The target is a DUF4174 domain-containing protein from Flammeovirgaceae, and the chain used here may be only one domain of it.

Target sequence: MEKLNSSFFILLFFLMTQNAQAQDLKKNQWENRLLLLISNNSQNENFRKQISELKANQEGLKERKLVVYQIFPKEYKMALNTQNELISSKLYSYHNPENSPFKVILIGLDGGVKLERPNFLSCKTLFGTIDSMPMRQNELRRKVH

The site is a mixed surface. One helix offers Pro134, Met135 and Asn138, then the positive pair Arg141 and Arg142. Beside it, loops present the broad aromatic Trp30, flanked by the acidic Glu31 and, further off, Asp110. Lys114 sits at another edge. So the patch has a greasy middle, with positive charge at one end and negative charge near the tryptophan.

Every structure and every outcome below is a computer prediction; nobody has measured binding.

The binder is a 94-residue helical minibinder, and it serves as the first template: SEEEKEIEKTLEKLLKYLKENNAEKIEELIKKSKNIFELIDMILVLQEEKKKAKDDEKKRESIVKHLNDSQDRIKELAKSNPKYKKKYEEGKLI

This is the structural model for those sequences.
């Protein structure tokens, strides 16, 4: 049935597209914790405040294996360096379907969402959230040994 | 403690089976574990071994499977343990 075959190909293409978007961050699974900074533009007040907070706490980010992704509507860039390359992507629509002007997402080593909020997240709260987890506590116990 | 000694014995077996590329034995270790902290320690070992295998994609993919299986087993154990069920449901266990 030719019409059914066309609908099948449209569905298959959609599923393949969704998988590609999910894979953009999957290379970090079991390597890094992720902090997704999702913003409608680089001048957003919460976004600028969040970047300043993270820049002031970079050693704490590194110690906890946190990698920062700055995610805008059509592109993203990694880390906090303003000179880093902007990479075309659909991560914004994938992780922000409600189209919040600003969103912060903490993703654990396992790829699971651990914290998600539409406003500024202090490093005190971010680090406290991570440091309360048994996985983090075991990391510290074994690293000291 | 006796618990710590038992965990270290499991970690020694895990390292042995990783060296032998014996995925079936590793799966058995994970499936039979009844100790969430044993599984957390196994995850830490697997993460370190994944880093050591940086140029061997097939080995890295196998280790990722074991990591995911360990997480699934922790999920199973947490559901039946009131002490950890809340932490798991809040995303605060791993």
């Amino acid at each position: 049935m030719e019409k059914l075959n066309s609908s099948f190909f449209i569905l298959l293409f959609f599923l393949m597209t969704q998988n590609a978007q999910a894979q953009d961050l999957k290379k970090n699974q079991w390597e890094n914790r992720l902090l997704l900074l999702i913003s409608n533009n680089s001048q957003n007040e919460n976004f600028r405040k969040q970047i300043s907070e993270l820049k002031a706490n970079q050693e704490g980010l590194k110690e906890r294996k946190l990698v920062v992704y700055q995610i805008f509507p059509k592109e993203y860039k990694m880390a906090l360096n303003t000179q880093n390359e902007l990479i075309s992507s659909k991560l914004y629509s994938y992780h922000n379907p409600e189209n919040s002007p600003f969103k912060v997402i903490l993703i654990g080593l396992d790829g699971g969402v651990k914290l998600e909020r539409p406003n500024f997240l202090s490093c005190k709260t971010l680090f406290g959230t991570i440091d309360s987890m048994p996985m983090r506590q075991n990391e510290l116990r074994r690293k000291v040994h | 403690s006796e618990e710590e000694k038992e965990i270290e014995k499991t970690l020694e077996k895990l390292l042995k089976y990783l060296k032998e590329n014996n995925a079936e034995k590793i799966e058995e270790l994970i499936k039979k574990s009844k100790n969430i902290f044993e599984l957390i320690d196994m995850i830490l070992v697997l993460q370190e071994e994944k880093k050591k295998a940086k140029d061997d994609e097939k080995k890295r993919e196998s280790i990722v499977k074991h990591l995911n299986d360990s997480q699934d087993r922790i999920k199973e154990l947490a559901k039946s343990n009131p002490k950890y069920k809340k932490k798991y449901e809040e995303g605060k266990l791993i």

Its helix 3 does much of the work. Ile40, Ile43 and Leu44 cover Met135, with Ile43 also reaching Trp30. Asp41 pairs with Arg141 and Arg142, Gln47 hydrogen-bonds to the backbone of Trp30, and Lys50 forms a salt bridge with Glu31. Helix 4 adds Arg60, also on Glu31, and Leu67, Asn68 and Gln71 around Trp30. Near the C-terminus, Leu93 and Ile94 rest on Pro134 and Met135. Each trial tests one or more swaps on the current template.

Trial 1 is Ser80Thr, on helix 4. The variant, modelled in complex with the target, is seemingly no different as a binder, and the template stays. Neither serine nor threonine makes a steady contact with the target. A new backbone hydrogen bond between the binder's Leu93 and the target's Met135 appears, without a visible gain. Threonine adds only one methyl group, probably too little to matter away from the interface.

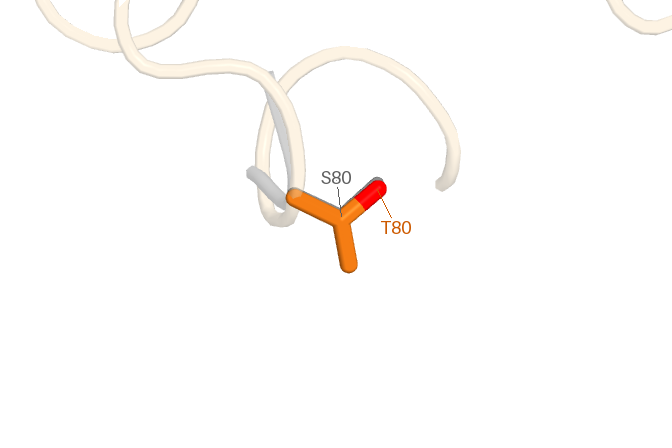
Close-up of Ser80Thr, with the old side chain in gray and the new one in orange; target residues are blue in these views, but none lies close enough to be drawn here. Throughout, dashed lines are the polar contacts of just the one model drawn; the text counts only contacts that most of the models share.

Trial 2 is Lys87Arg, on helix 5. The variant's predicted binding to the target parallels the template's, so nothing is carried forward. Lys87 only grazes the target's Ser132 and Pro134; Arg87 settles more firmly against Pro134. Both side chains are long and positively charged, and a proline offers that charge no partner, which may be why the extra contact brings so little.

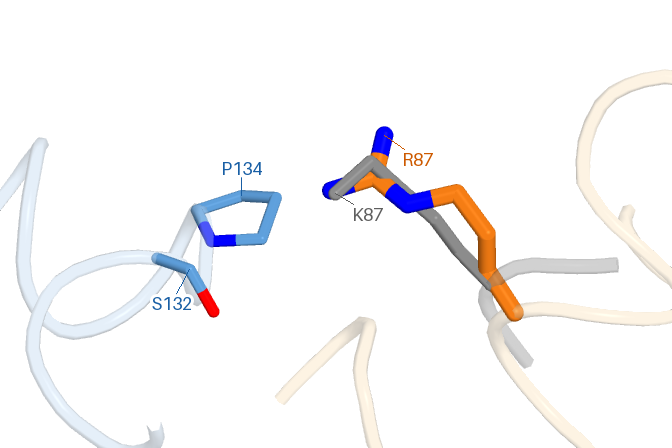
Close-up of Lys87Arg beside the target's Ser132 and Pro134.

Trial 3 combines Leu44Phe/Gln47Asn/Gln71Glu, on helices 3 and 4. What the set does to predicted binding is weaken it, and the template stays. In the template, Leu44 lies against Met135, Asn138, Glu139 and Arg142, Gln47 bonds to the backbone of Trp30, and Gln71 touches Trp30 and hydrogen-bonds to Asp110. The model offers no trustworthy pose for the variant, so its new contacts can't be read. A glutamate near Asp110 would place like charges together, a plausible cost, but the three swaps can't be separated.

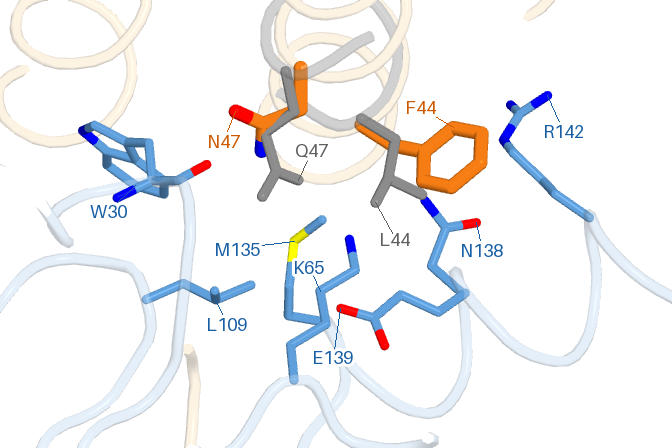
Close-up of Leu44Phe and Gln47Asn, with the target's Trp30, Met135, Asn138, Glu139 and Arg142 among the residues drawn.

Trial 4 returns to helix 5 with Lys87Leu. Provided leucine is present, the binder's hold on the target is expected to stay about the same, and the template is kept. Lysine's light touch on Ser132 and Pro134 disappears, and Leu87 makes no steady contact of its own. Removing the charge is apparently not enough here; the new side chain also has to reach the surface.

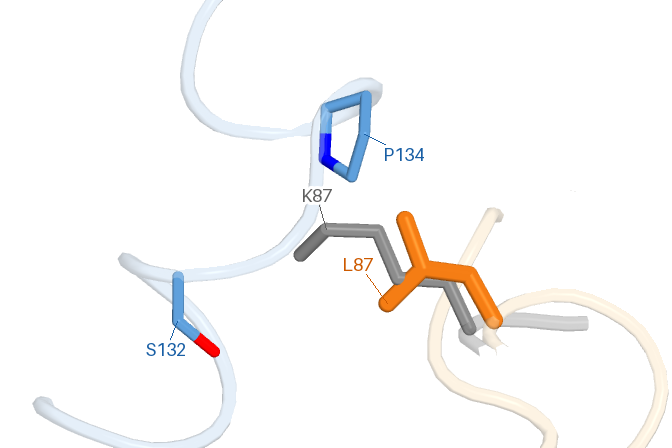
Close-up of Lys87Leu, with the target's Ser132 and Pro134.

Trial 5 combines Arg60Thr/Gln71Tyr/Leu93Glu. For this variant, we'd expect binding to be weaker than the template's, so it is dropped. Tyr71 keeps the contacts glutamine had, against Trp30 and Asp110, including the hydrogen bond to Asp110. Thr60, short and uncharged, loses the salt bridge to Glu31. Glu93 gives up Leu93's packing on Pro134 for faint touches on Lys114, Ser132, Met133 and Pro134. The losses at 60 and 93 are the likelier causes, though the trial doesn't say which counts more.

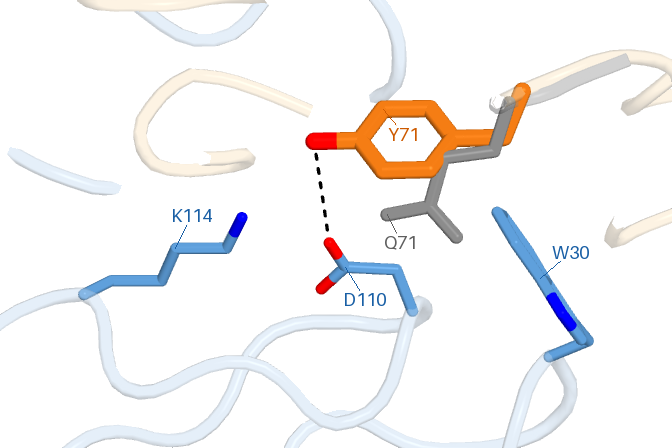
Close-up of Gln71Tyr, with the target's Trp30, Asp110 and Lys114.

Trial 6 combines Leu67Phe/Gly91Ala/Leu93Val. The variant, modelled with the target, is seemingly a much weaker binder, and the template stays. Before the swaps, Leu67 covers Trp30, Gly91 brushes Lys114 and Met133, and Leu93 sits on Pro134. No reliable pose comes back, so the contacts can't explain the drop. All three replacements are nonpolar, which suggests that size or shape, rather than polarity, is at fault.

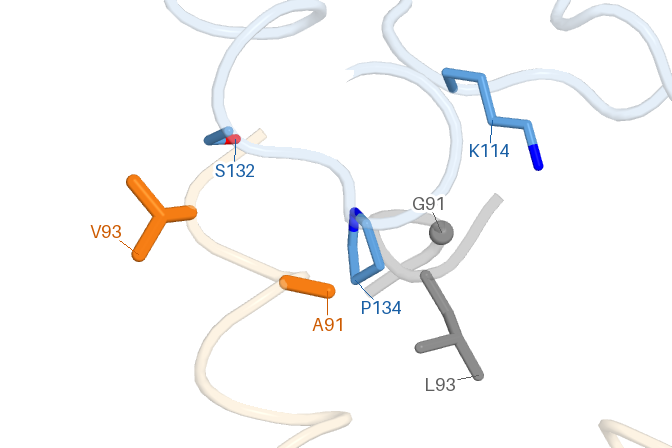
Close-up of Gly91Ala and Leu93Val, laid onto the earlier design's pose, with the target's Lys114, Ser132 and Pro134.

Trial 7 combines Glu8Tyr/Ile43Trp/Glu90Met. The variant's predicted binding parallels the template's, and the template stays. The binder shifts on the target. Tyr8 loses the salt bridge to Arg142, Trp43 keeps Trp30 but leaves Met135, and Met90 drops a faint touch on Lys114. Leu44 and Leu67 also lose contacts, while Ile74 and Lys75 gain Trp30, and Phe37's backbone bonds to Asn138. Gains and losses seem roughly to cancel.

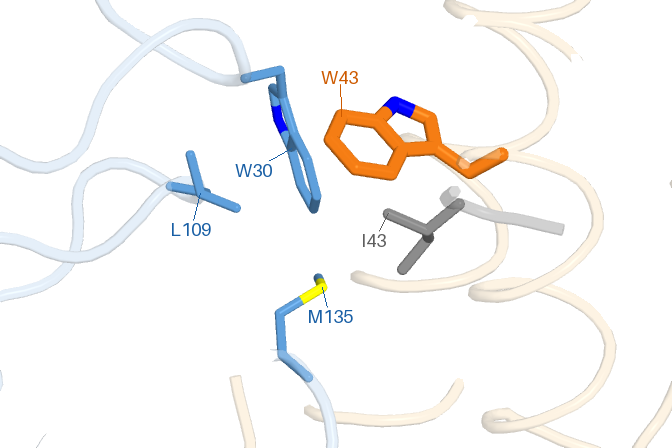
Close-up of Ile43Trp, with the target's Trp30, Leu109 and Met135.

Trial 8 is Leu67Ile alone, on helix 4. What it does to predicted binding is weaken it, so leucine stays. Leu67 lies against Trp30; for Ile67 the model gives no dependable pose. The two side chains are equally greasy and differ only in where they branch, so the spot may be sensitive to shape.

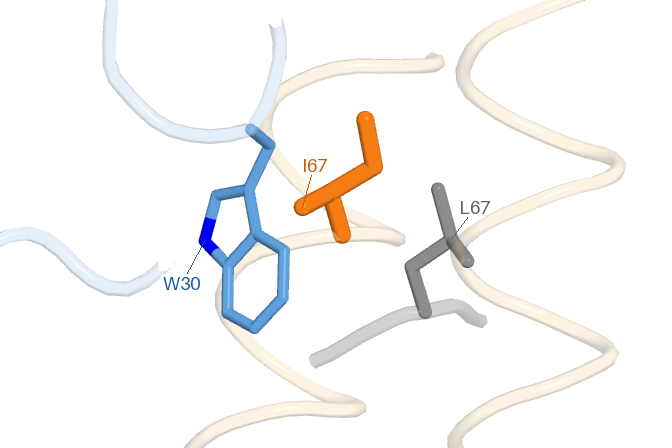
Close-up of Leu67Ile against the target's Trp30.

Trial 9 is Arg60His, also on helix 4. Provided histidine is present, the binder's hold on the target is predicted to be unchanged, and the template is kept. Arg60's salt bridge to Glu31 goes, and His60 finds no steady contact. Lys50 also pairs with Glu31 in the template, which may cushion the loss.

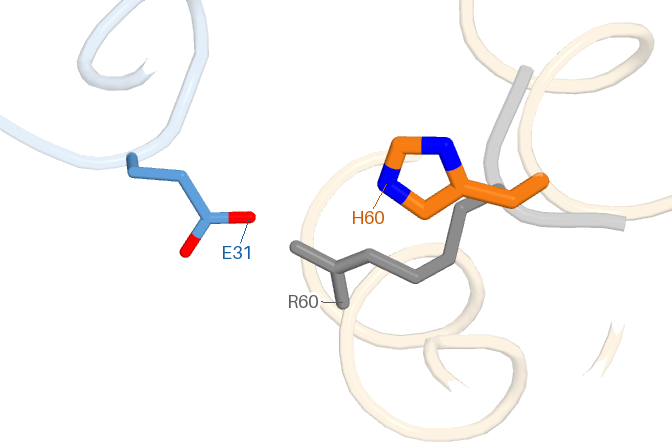
Close-up of Arg60His, with the target's Glu31.

Trial 10 is Ile94Leu, in the C-terminal loop. For this variant, we'd expect binding to be on par with the template's, so isoleucine stays. Leu94 keeps Met135 and adds Asp110. Nearby, Lys87 leans on Pro134, and the backbones of Gly91 and Leu93 bond to Lys114 and Met135. These additions don't register as a gain, and the contacts don't say why.

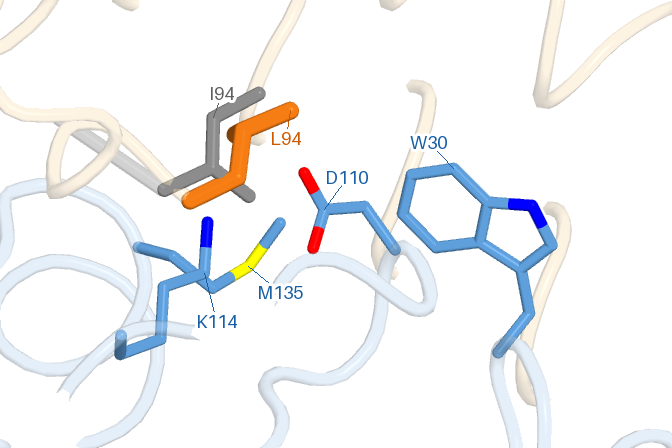
Close-up of Ile94Leu, with the target's Trp30, Asp110, Lys114 and Met135.

Trial 11 combines Gln47Glu/Asn68His/Leu93His. The variant, modelled in complex, is seemingly a far weaker binder, and the template stays. It puts at risk two hydrogen-bonding side chains, Gln47 and Asn68, that hold Trp30 and its surroundings, plus Leu93's greasy contact with Pro134. With no credible pose, the damage can't be assigned; a negative charge at 47, close to Glu31, is one plausible contributor.

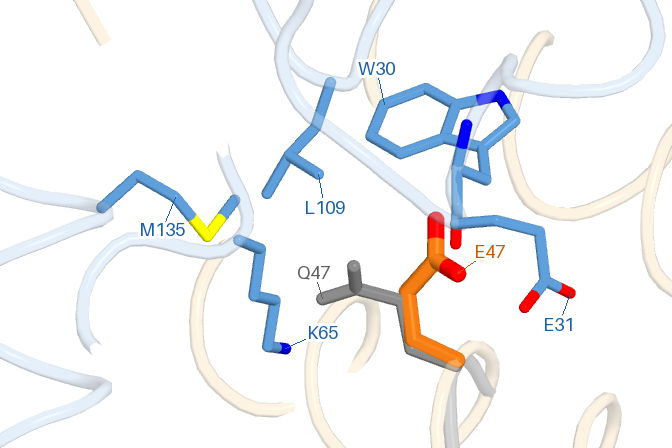
Close-up of Gln47Glu, laid onto the earlier design's pose, with the target's Trp30, Glu31, Lys65, Leu109 and Met135.

Trial 12 is Lys87Phe, on helix 5. The variant's predicted binding outperforms the template's by a wide margin, and it becomes the new template. Where Lys87 only skims the target, Phe87 presses on Ser132 and Pro134. Tyr84 joins it on Pro134, Gly91's backbone bonds to Lys114, and Asp41 gains contact with Arg142, while Leu44 lets go of Asn138. A large, flat aromatic ring probably suits the proline in a way that the charged chains and the smaller leucine don't.

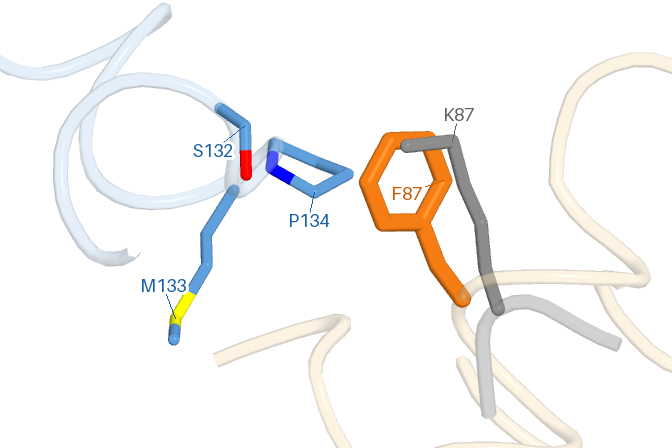
Close-up of Lys87Phe, with the target's Ser132, Met133 and Pro134.

Trial 13, on the Phe87 template, combines Glu4Asn/Ile43Arg/Leu93Ala. What the set does to predicted binding is weaken it severely, so the template stays. Glu4 has no steady contact to lose. Ile43 sits on Trp30 and Met135, and Leu93 now shares a backbone hydrogen bond with Met135. The variant has no reliable pose. Placing a charged arginine in the greasy middle is a likely fault, but it isn't isolated from the loss of bulk at 93.

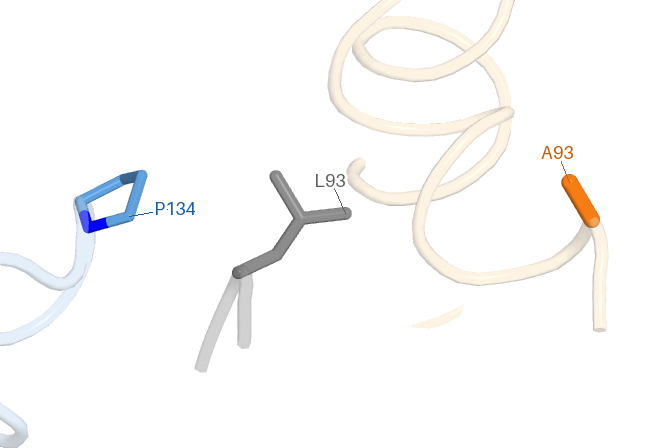
Close-up of Leu93Ala, laid onto the earlier design's pose, with the target's Pro134.

Trial 14 combines Gln71Lys/Lys92Leu/Ile94Val. Provided all three are present, the binder's hold on the target is predicted to loosen greatly, and the template is kept. The template has Gln71 on Trp30 and Asp110, Lys92 along Lys114 and Met133, and Ile94 among Trp30, Asp110 and Met135. No pose can be trusted here, so the contacts leave the cause open. Valine's smaller size at 94 may cost some cover.

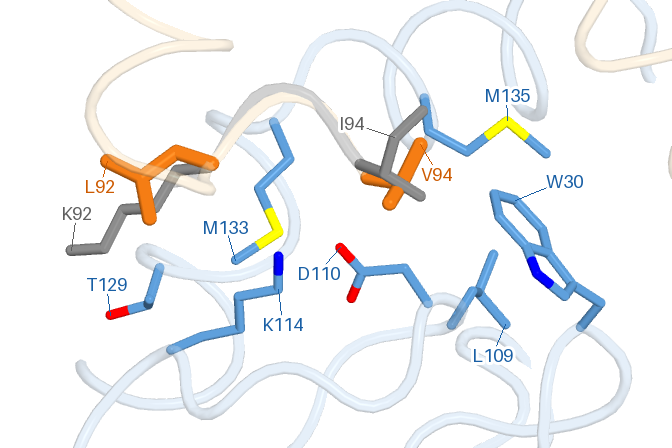
Close-up of Ile94Val and Lys92Leu, with the target's Trp30, Asp110, Lys114, Met133 and Met135 among the residues drawn.

Trial 15 combines Ile40Leu/Lys50Leu/Gln71Arg. For this variant, we'd expect binding to be stronger than the template's, and it becomes the new template. Leu40 keeps Pro134, Met135 and Asn138. Leu50 trades the salt bridge to Glu31 for plain packing against it. Arg71 stays on Trp30 and Asp110 but loses glutamine's hydrogen bond. A positive charge near Asp110 is a reasonable source of gain, though none of the three swaps can claim the credit.

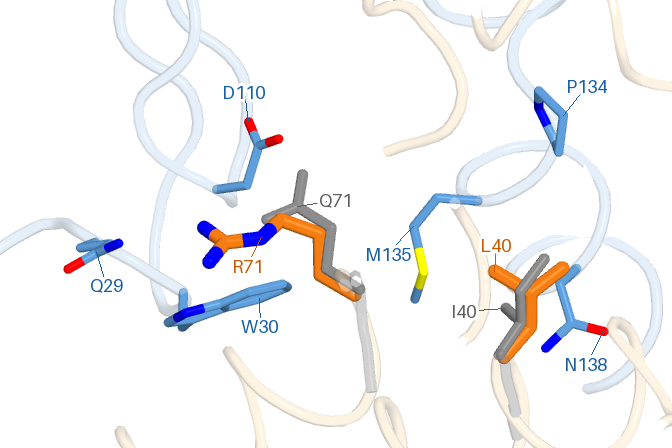
Close-up of Ile40Leu and Gln71Arg, with the target's Gln29, Trp30, Asp110, Pro134, Met135 and Asn138.

Trial 16 combines Asp41Ala/Leu50Ala/Phe87Gln. The variant, modelled with the target, is seemingly a far weaker binder, and the template stays. Ala41 loses the hydrogen bond to Asn138 and the salt bridges to Arg141 and Arg142. Ala50 no longer reaches Glu31, and Gln87 merely skims Ser132 and Pro134. The pose shifts, and Lys92 leaves Lys114. Charge and greasy cover vanish together, so the shares can't be divided.

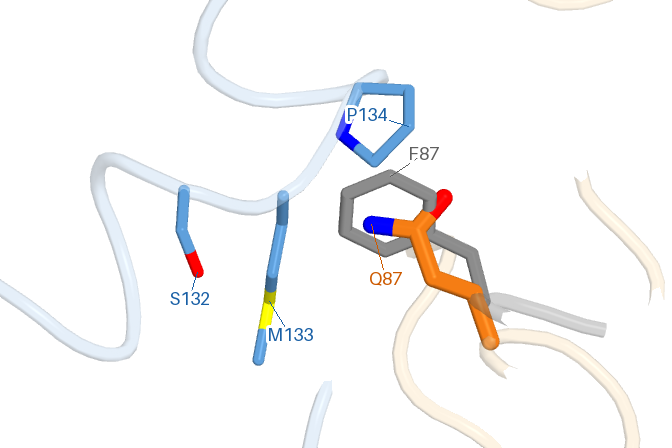
Close-up of Phe87Gln, with the target's Ser132, Met133 and Pro134.

The best design overall is therefore the one from trial 15, carrying Ile40Leu, Lys50Leu, Gln71Arg and Lys87Phe, and predicted to bind far better than the starting design: SEEEKEIEKTLEKLLKYLKENNAEKIEELIKKSKNIFELLDMILVLQEELKKAKDDEKKRESIVKHLNDSRDRIKELAKSNPKYKKFYEEGKLI

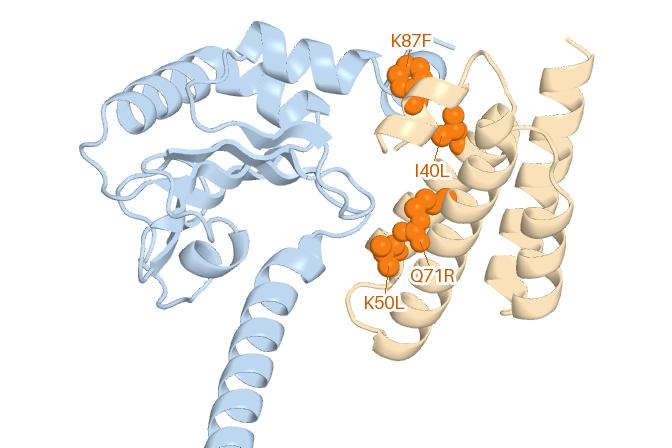
The whole final complex, with the target in pale blue, the binder in pale orange, and the side chains that differ from the start shown as orange spheres.

What does this target want from a binder? The clearest lesson is at 87: the predictions favor phenylalanine against Pro134 and Ser132. Lysine, arginine and leucine all fall well short of it, and glutamine appears only in a losing set. At 67, they favor leucine over isoleucine on Trp30; phenylalanine there fails too, but in company.

Across the middle, greasy side chains at 40, 43, 44 and 94 cover Met135 and its neighbors. Leucine and isoleucine look interchangeable at 94, and arginine at 43 is best avoided, with the caution that it was tried only alongside other swaps. Leucine at 93 is also the safer choice, since every set that replaces it does worse.

For charge, the predictions favor keeping Asp41 facing Arg141 and Arg142. Arginine at 71 suits the Asp110 side in the best design, yet lysine there sits in a losing set, so positive charge alone is no guarantee. Gln47 and Asn68 are worth keeping for their hydrogen bonds at Trp30. The salt bridges to Glu31 look more negotiable: histidine at 60 costs nothing visible, and leucine at 50 belongs to the best design.